# Tuning a minibinder against a Rhizobiaceae transducer protein

The target is a methyl-accepting transducer domain-containing protein from Rhizobiaceae.

Target sequence: MPSPDSIHDQSTSSVVESDRTEKSKLAHVDGNPQRSDVAHPIYGIVHVPFDLSVLFRTALVLTPSTAVVGNATAAMGRIEVASSRIGNIIEVIDDIAFQINLLALNAGIEAARAGQAGKGFAVVAQEVRELAQRSAGAAREIATLIGNSTAEVATGAGLVSETGGALLDISEHIVGISAQIEVIALSSQEQASSIAEVNVAITRLDQLTQSNATMAEETEAASWTLSGEADHLMDLVDRFDLGNNSGPAERMKAA

Starting binder: SSSSDDEARFAFFRWLARPLRANTKSPERRLIAAFVFAVLAAESSKPLSDDPDSRERWASILREF

Co-folded model of the target and the binder:
């Protein structure tokens, strides 16, 4: 799993090891997280870690998806126009069937006035009237179906519109995420500068620790010299005859 | 159908065509009216005569649209 190694390499290893701390000081000055190299077509050149390729790929999908929604919207509009035109044609057919129904009624009345001479005409008039009535009924059934289809298209167009809105919301979120990543990149640069200052301070503490170790060695050496000088003085005191107190054995007892 | 029934049917649709055309002023409505007229004529007279004289008589009515 490369993710844990990436995290440790970026933050933990540089701080913990003193020899790498000295090399990290030089690498820190040269290293810049802002130089991570994903060119983003919507937001210009963005210096981001490799992990941000998901945002780039998501943005690439949004452009074709928006085009598909636009095409679907246009298709819904064309279907609506076609349904409206069919509805108009059916309305005309119903109106013509009604006119033929009235004309056939009038023809039947005139045929009755002609008596026997109009008998065949009257039969045809009644037959045509019945056909006109059936045609009007069929036209009304079709008009109902067209009305239902128009309602379904309106619902579908609404759903496509909502989908387009959701895609725009996602696009705005991607822009917001990119802005937040820029803030994080700037904060990371500040942290790198602070870590460089800490590395300087640690180097100075290491130098002081070494100086203290040297001083402790010198102090120890001086203490041994002083101890030896004190022993020598003790021997000189023991050999002096101070008043009536002069024997080496007596001085040793008093010591 | 008899020859007499055929003539009555033709006479009726010839009579019908003029007021129907007069009530349909726009070219679009007239085309639809001609189509409805033709369908009703065909349905009323099943089967239609195929001889050339009958076809010309019906064609002349439809040309008035």
């Amino acid at each position: 799993m490369p993710s844990p190694d990436s995290i440790h390499d970026q933050s933990t290893s540089s701080v913990v090891e003193s020899d790498r701390t000295e090399k990290s000081k030089l690498a820190h000055v040269d290293g810049n997280p802002q130089r991570s190299d994903v060119a983003h077509p919507i937001y210009g050149i963005v210096h981001v870690p490799f992990d941000l390729s998901v945002l780039f790929r998501t943005a690439l999908v949004l452009t074709p998806s928006t085009a598909v929604v636009g095409n679907a919207t246009a298709a819904m509009g064309r279907i609506e126009v076609a349904s409206s035109r069919i509805g108009n044609i059916i309305e005309v057919i119903d109106d013509i069937a009604f006119q033929i129904n009235l004309l056939a009624l009038n023809a039947g009345i005139e045929a009755a006035r002609a008596g026997q001479a109009g008998k065949g005409f009257a039969v045809v008039a009644q037959e045509v009237r019945e056909l006109a009535q059936r045609s009007a009924g069929a036209a009304r059934e079709i008009a109902t179906l067209i009305g239902n289809s128009t309602a379904e298209v309106a619902t579908g167009a609404g759903l496509v519109s909502e989908t387009g809105g959701a895609l725009l919301d996602i696009s705005e979120h991607i822009v917001g995420i990119s802005a937040q990543i820029e803030v994080i990149a700037l904060s990371s640069q500040e942290q790198a500068s602070s870590i460089a200052e800490v590395n300087v301070a640690i180097t100075r503490l290491d130098q002081l620790t070494q100086s203290n170790a040297t001083m402790a060695e010198e102090t120890e050496a001086a203490s041994w010299t002083l101890s030896g000088e004190a022993d020598h003085l003790m021997d000189l005191v023991d050999r002096f005859d101070l008043g009536n107190n002069s024997g080496p054995a007596e001085r040793m007892k008093a010591a | 159908s008899s020859s007499s029934d055929d003539e009555a049917r033709f006479a009726f649709f010839r009579w019908l065509a003029r007021p129907l055309r007069a009530n349909t002023k726009s070219p679009e409505r007239r085309l639809i009216a001609a189509f409805v007229f033709a369908v009703l004529a065909a349905e009323s007279s099943k089967p239609l005569s195929d001889d050339p004289d009958s076809r010309e008589r019906w064609a002349s009515i439809l040309r008035e649209f």

All structures and binding outcomes here are computed predictions, not experimental measurements.

## 1. Pro19Gln

The first variant carries Pro19Gln in the binder's first helix, and it is favored by the calculation. Both side chains rest against target Leu103. Nearby, binder Leu16 gains target Ile100, while binder Ala11 and Phe12 loosen from target Phe121 and Ala107, respectively. Proline cannot donate a backbone hydrogen bond, so glutamine may allow a more regular helix. This variant becomes the template, the design that receives the next swaps.

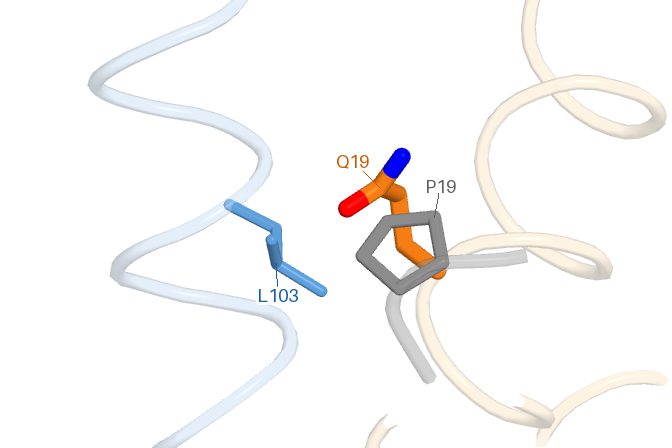
Pro19Gln beside target Leu103, with the old side chain gray, the new one orange and the target blue. Each close-up shows one of several predicted models, with close polar atoms joined by dashes; only those that persist from model to model count as bonds in the text.

## 2. Glu28Asp, Arg29Val, Val36Ala and Glu43Arg

With Glu28Asp, Arg29Val, Val36Ala and Glu43Arg in the second helix, the modelled interface deteriorates sharply. The binder cannot be placed reliably, so only the old contacts offer clues. In the template, Arg29 forms a salt bridge with target Asp95, Val36 meets target Ile93 and Ile96, Glu43 lies against target Leu131, and Glu28 has no steady partner. Losing the charge pair or shrinking a hydrophobic contact could each contribute.

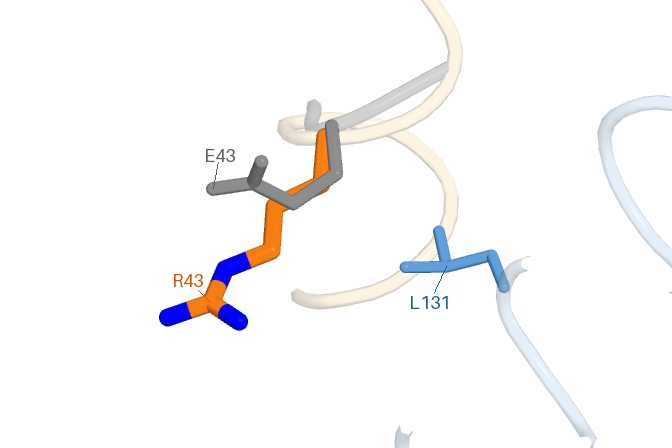
Glu43Arg next to target Leu131.

## 3. Leu40Phe

Leu40Phe, alone in the second helix, scores far below the template. Leucine contacts target Ile100 and Leu131; the larger ring keeps both and reaches target Ala132 and Ser135, while binder Ile32 loses target Ile93. These contacts do not readily explain so large a drop.

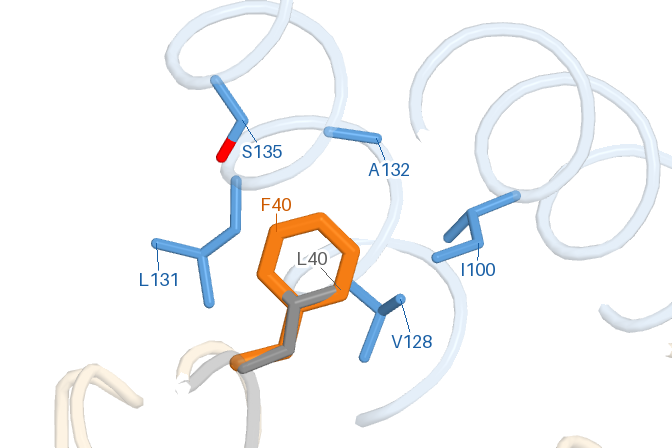
Leu40Phe among target Ile100, Val128, Leu131, Ala132 and Ser135.

## 4. Arg29Ile and Ser44Arg

Pairing Arg29Ile with Ser44Arg gives a much poorer predicted binder, whose position on the target is uncertain. Isoleucine cannot keep the salt bridge to target Asp95. Binder Ser44 had hydrogen-bonded to target Glu127, and although arginine complements that charge, it may be too long for the site. Neither swap can be singled out.

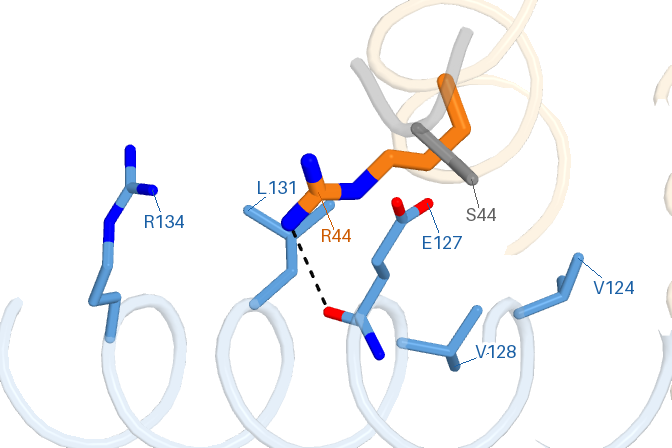
Ser44Arg near target Val124, Glu127, Val128, Leu131 and Arg134.

## 5. Arg9Glu and Leu40Phe

Arg9Glu together with Leu40Phe is strongly disfavored, and no dependable binding mode emerges. Binder Arg9, in the first helix, had leaned on target Val124; glutamate shortens that side chain and reverses its charge. Because Leu40Phe alone already causes a large drop on this template, the effect of the reversal is unknown.

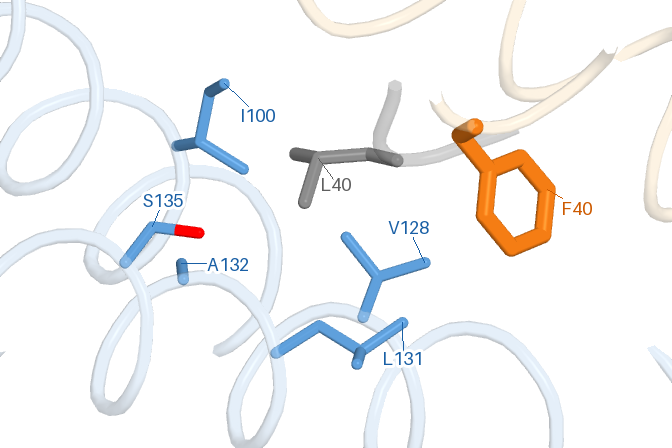
Leu40Phe, laid onto the template's pose, with target Ile100, Val128, Leu131, Ala132 and Ser135.

## 6. Ala11Gly, Leu20Val, Asn23Asp and Ala33Leu

The variant with Ala11Gly, Leu20Val, Asn23Asp and Ala33Leu is expected to be a far weaker binder. Its placement is unresolved. Of these binder positions, only Leu20 had a firm contact, with target Ile100; the others skim the surface. Valine may fall short of Ile100, glycine may loosen the first helix, and leucine at 33 may crowd target Ile96.

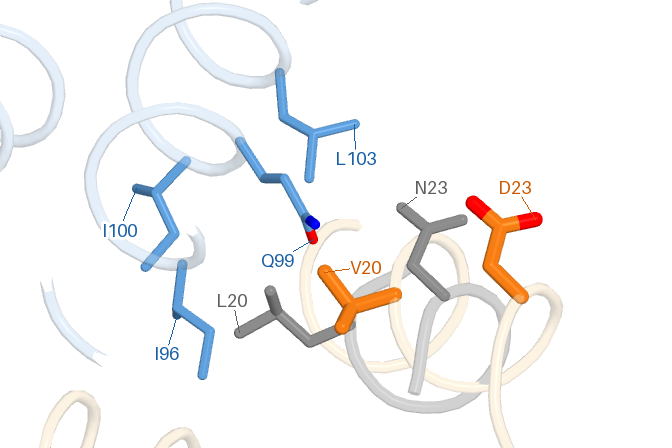
Leu20Val and Asn23Asp, overlaid on the template's pose, with target Ile96, Gln99, Ile100 and Leu103.

## 7. Arg9Tyr and Val36Ile

Combining Arg9Tyr and Val36Ile puts the variant far below the template, with no trustworthy arrangement of the complex. A rigid ring replaces the flexible arginine beside target Val124, and an extra carbon enters the contact with target Ile93 and Ile96. Either change in shape could disturb the fit.

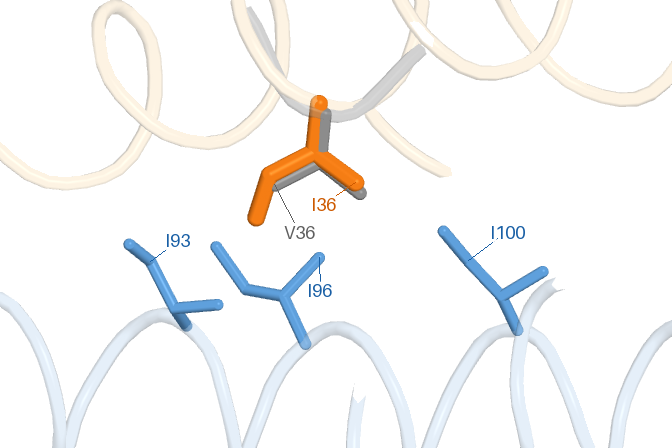
Val36Ile facing target Ile93, Ile96 and Ile100.

## 8. Arg9Met and Phe12Met

Arg9Met and Phe12Met, both in the first helix, are heavily disfavored as a pair. The calculation cannot settle where the binder sits. In the template, Phe12 nestles among target Ala104, Phe121, Val124, Ala125 and Val128. Methionine is hydrophobic too, but may fill this hollow less well than a flat ring. The loss of binder Arg9 beside target Val124 could also matter.

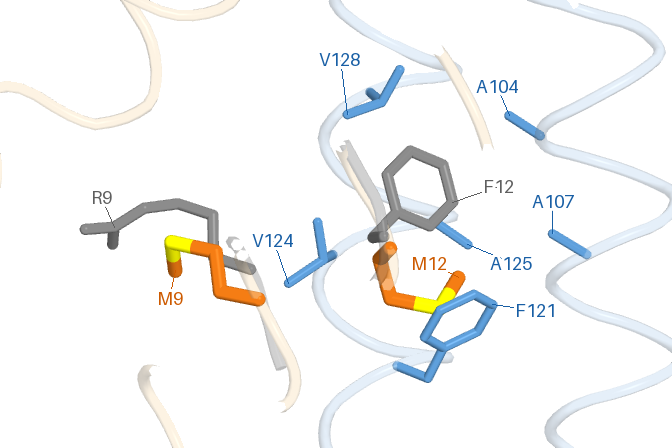
Phe12Met and Arg9Met, superimposed on the template's pose, with target Ala104, Ala107, Phe121, Val124, Ala125 and Val128.

## 9. Phe12Tyr and Glu43Asp

Next come Phe12Tyr and Glu43Asp, and the modelled interface deteriorates greatly, leaving no reliable contacts to inspect. Both swaps look conservative. Yet tyrosine would bring a hydroxyl into a nonpolar hollow, and the shorter aspartate may not reach target Leu131.

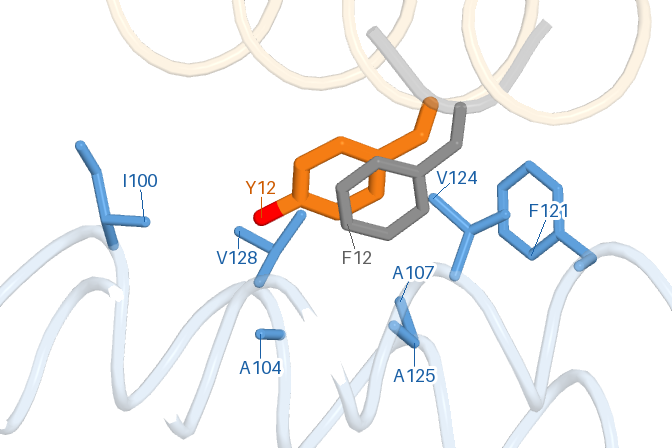
Phe12Tyr, laid onto the template's pose, amid target residues including Ala104, Phe121, Val124 and Val128.

## 10. Arg29Lys and Pro47Lys

Arg29Lys and Pro47Lys, at opposite ends of the second helix, yield a better predicted binder. Lys29 gives up the salt bridge to target Asp95 and only grazes target Val92 and Ile96. Lys47, however, forms a salt bridge with target Glu127, where proline had no steady contact. Binder Ala11 also regains target Phe121 as binder Trp15 loses it. The new charge pair plausibly helps, though neither swap is tested alone. Both enter the template.

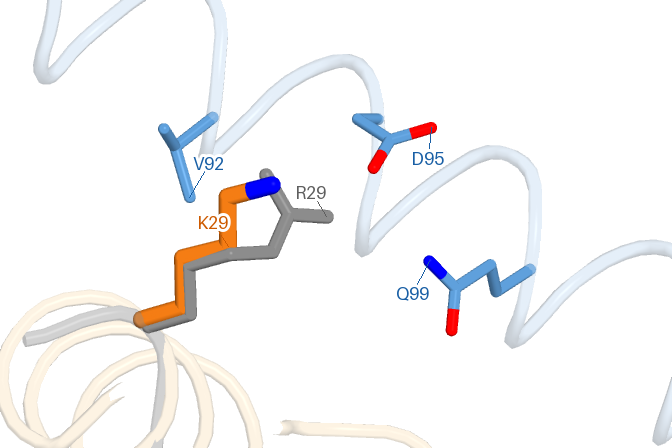
Arg29Lys near target Val92, Asp95 and Gln99.

## 11. Phe12Leu

On its own, Phe12Leu is expected to make a much weaker binder. Leucine retains target Phe121, Val124, Ala125 and Val128 but misses Ala104 and Ala107. Binder Ala11 and Ile32 also lose target Phe121 and Ile96, respectively. This isolated swap suggests that hydrophobicity is not enough: the target's small alanines leave a space that takes the full ring to span.

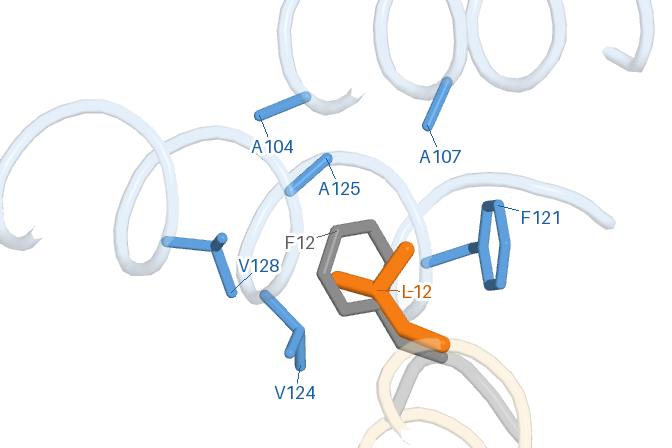
Phe12Leu among target Ala104, Ala107, Phe121, Val124, Ala125 and Val128.

## 12. Asn23Gln, Leu40Phe, Trp58Met and Leu62Val

With Asn23Gln, Leu40Phe, Trp58Met and Leu62Val, the modelled interface improves. Binder Phe40 keeps target Ile100 and Leu131 and adds Val128, Ala132 and Ser135. Binder Gln23 brushes target Gln99 and Leu103, as asparagine did, and the third-helix positions 58 and 62 have no steady target contact before or after.

Leu40Phe was strongly disfavored in variant 3, so its surroundings appear to matter. The smaller third-helix residues or the lysines from variant 10 may help accommodate it, but no variant separates these possibilities. All four swaps are carried forward.

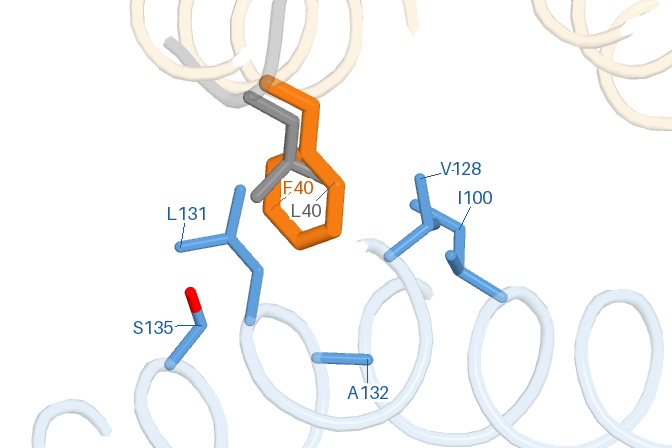
Leu40Phe against target Ile100, Val128, Leu131, Ala132 and Ser135.

## 13. Arg9Asn

The single swap Arg9Asn scores below the template. In this background, binder Arg9 both lies along target Val124 and forms a salt bridge with target Glu127. Short, neutral asparagine loses the bridge and scarcely reaches the valine, suggesting that length and positive charge are both useful here.

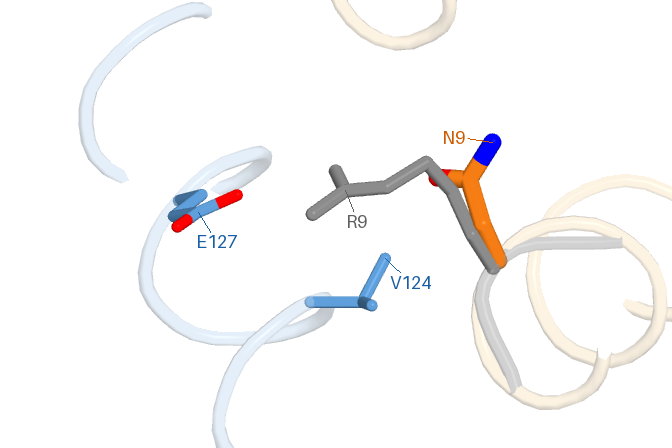
Arg9Asn beside target Val124 and Glu127.

## 14. Glu56Arg

Glu56Arg leaves predicted binding essentially unchanged. Neither side chain at this third-helix position steadily contacts the target, which probably explains why even a charge reversal is tolerated. The template keeps Glu56.

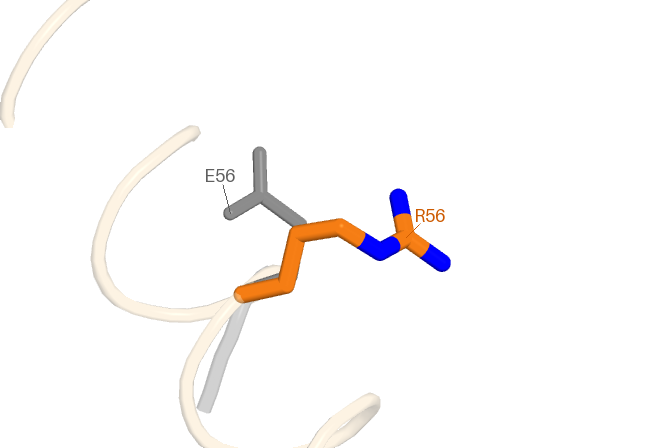
Glu56Arg, with no target residue close enough to draw.

## 15. Phe40His

Phe40His scores about level with the template. Histidine keeps target Ile100, Leu131 and Ala132, loses Val128, and hydrogen-bonds to target Ser135 and the Ala132 backbone. The polar bonds may offset the lost hydrophobic contact where the nonpolar patch meets a serine. Phe40 stays in the template.

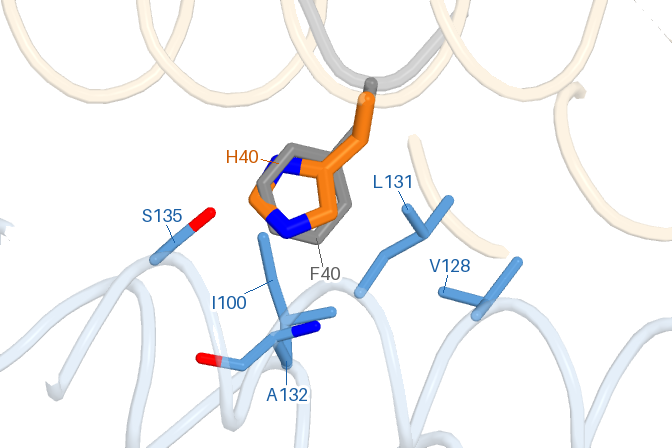
Phe40His with target Ile100, Val128, Leu131, Ala132 and Ser135.

## 16. Phe12Gln and Gln19Leu

Phe12Gln plus Gln19Leu produces a far poorer predicted binder that cannot be positioned with confidence. Leucine at binder position 19 seems chemically compatible with target Leu103, whereas glutamine at 12 would put a polar amide in the hydrophobic hollow. Given variant 11, losing the ring is the likelier cause.

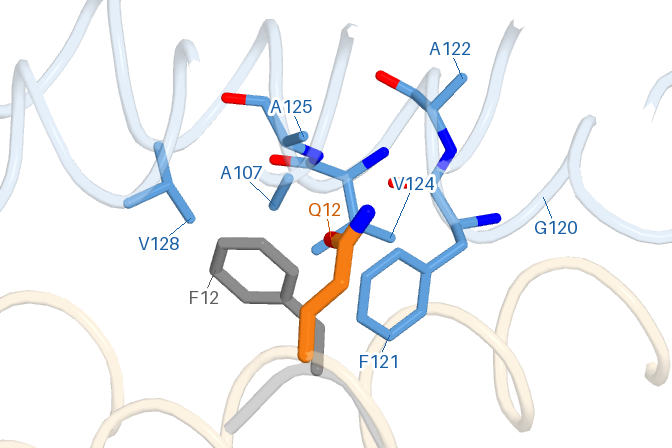
Phe12Gln, overlaid on the template's pose, near target residues including Ala107, Phe121, Val124 and Val128.

## 17. Phe12Lys, Gln19Met, Phe40Asp and Glu43Gly

The set Phe12Lys, Gln19Met, Phe40Asp and Glu43Gly is strongly disfavored by the calculation, and the complex is ill-defined. Charges replace two rings that sat on largely nonpolar surface, where shedding water would probably be costly. Glycine also removes a side chain that met target Leu131, and the effect of methionine beside target Leu103 cannot be separated.

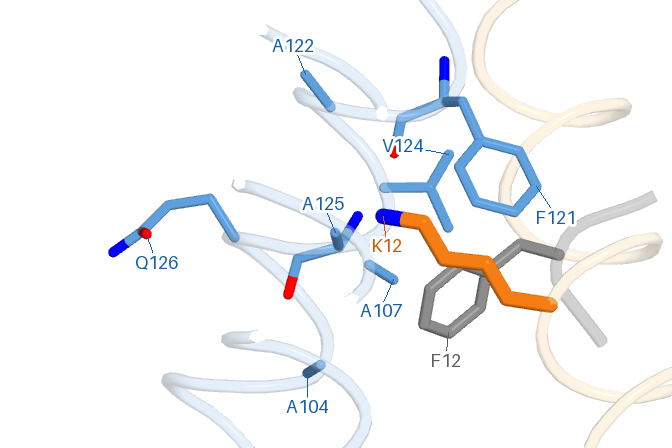
Phe12Lys, superimposed on the template's pose, near target residues including Ala104, Ala107, Phe121 and Val124.

## 18. Phe40His and Ser45Ala

With Phe40His and Ser45Ala, the modelled interface holds roughly steady. Binder His40 again gives up target Val128 and hydrogen-bonds to target Ser135, while position 45 has no steady partner as either residue. Binder Leu20 gains target Leu103, and binder Ile32 loses target Ile96. These exchanges appear to balance, and neither swap is kept.

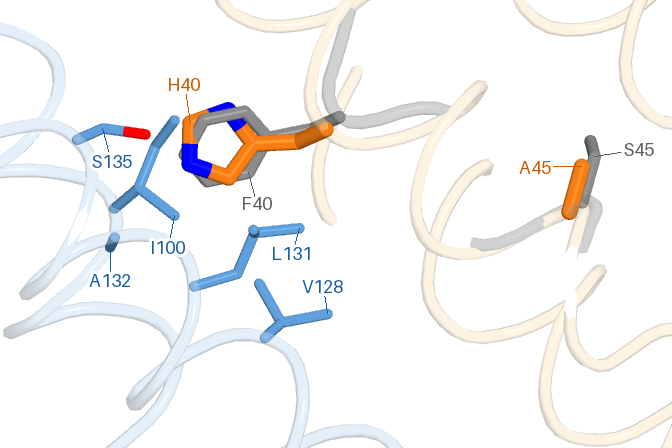
Phe40His and Ser45Ala with target Ile100, Val128, Leu131, Ala132 and Ser135.

## The final design and what the target wants

The best design is variant 12, which carries Pro19Gln, Asn23Gln, Arg29Lys, Leu40Phe, Pro47Lys, Trp58Met and Leu62Val. It scores far above the start, and its interface is confidently predicted.

Final binder: SSSSDDEARFAFFRWLARQLRAQTKSPEKRLIAAFVFAVFAAESSKKLSDDPDSRERMASIVREF

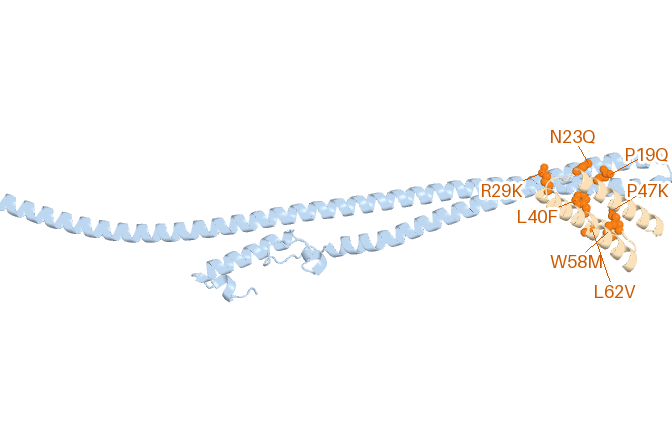
The final complex, with the target pale blue, the binder pale orange and side chains that differ from the start as orange spheres.

The predictions favor a binder whose first two helices cover the target's hydrophobic helical surface. The clearest preference is phenylalanine at binder position 12, spanning the hollow between target Ala104, Phe121 and Val128. Binder Trp15, Leu16 and Leu20 cover the region around target Ile100 and Leu103, while binder Ile32 and Val36 meet target Ile93 and Ile96, although none of these is tested alone. At binder position 40, phenylalanine and histidine do about equally well in the final background, but phenylalanine is strongly disfavored in an earlier one.

Around this core, the calculation prefers glutamine to proline at binder position 19. It also appears to favor long, positive side chains at 9 and 47, within reach of target Glu127. The salt bridge to target Asp95 can be spared, at least with lysines at binder positions 29 and 47.

The predictions argue against smaller, polar or charged replacements for binder Phe12 and against a short, neutral residue at 9. They also counsel caution in changing several hydrophobic contacts at once, or in assuming that a bulkier side chain helps simply because it touches more of the target.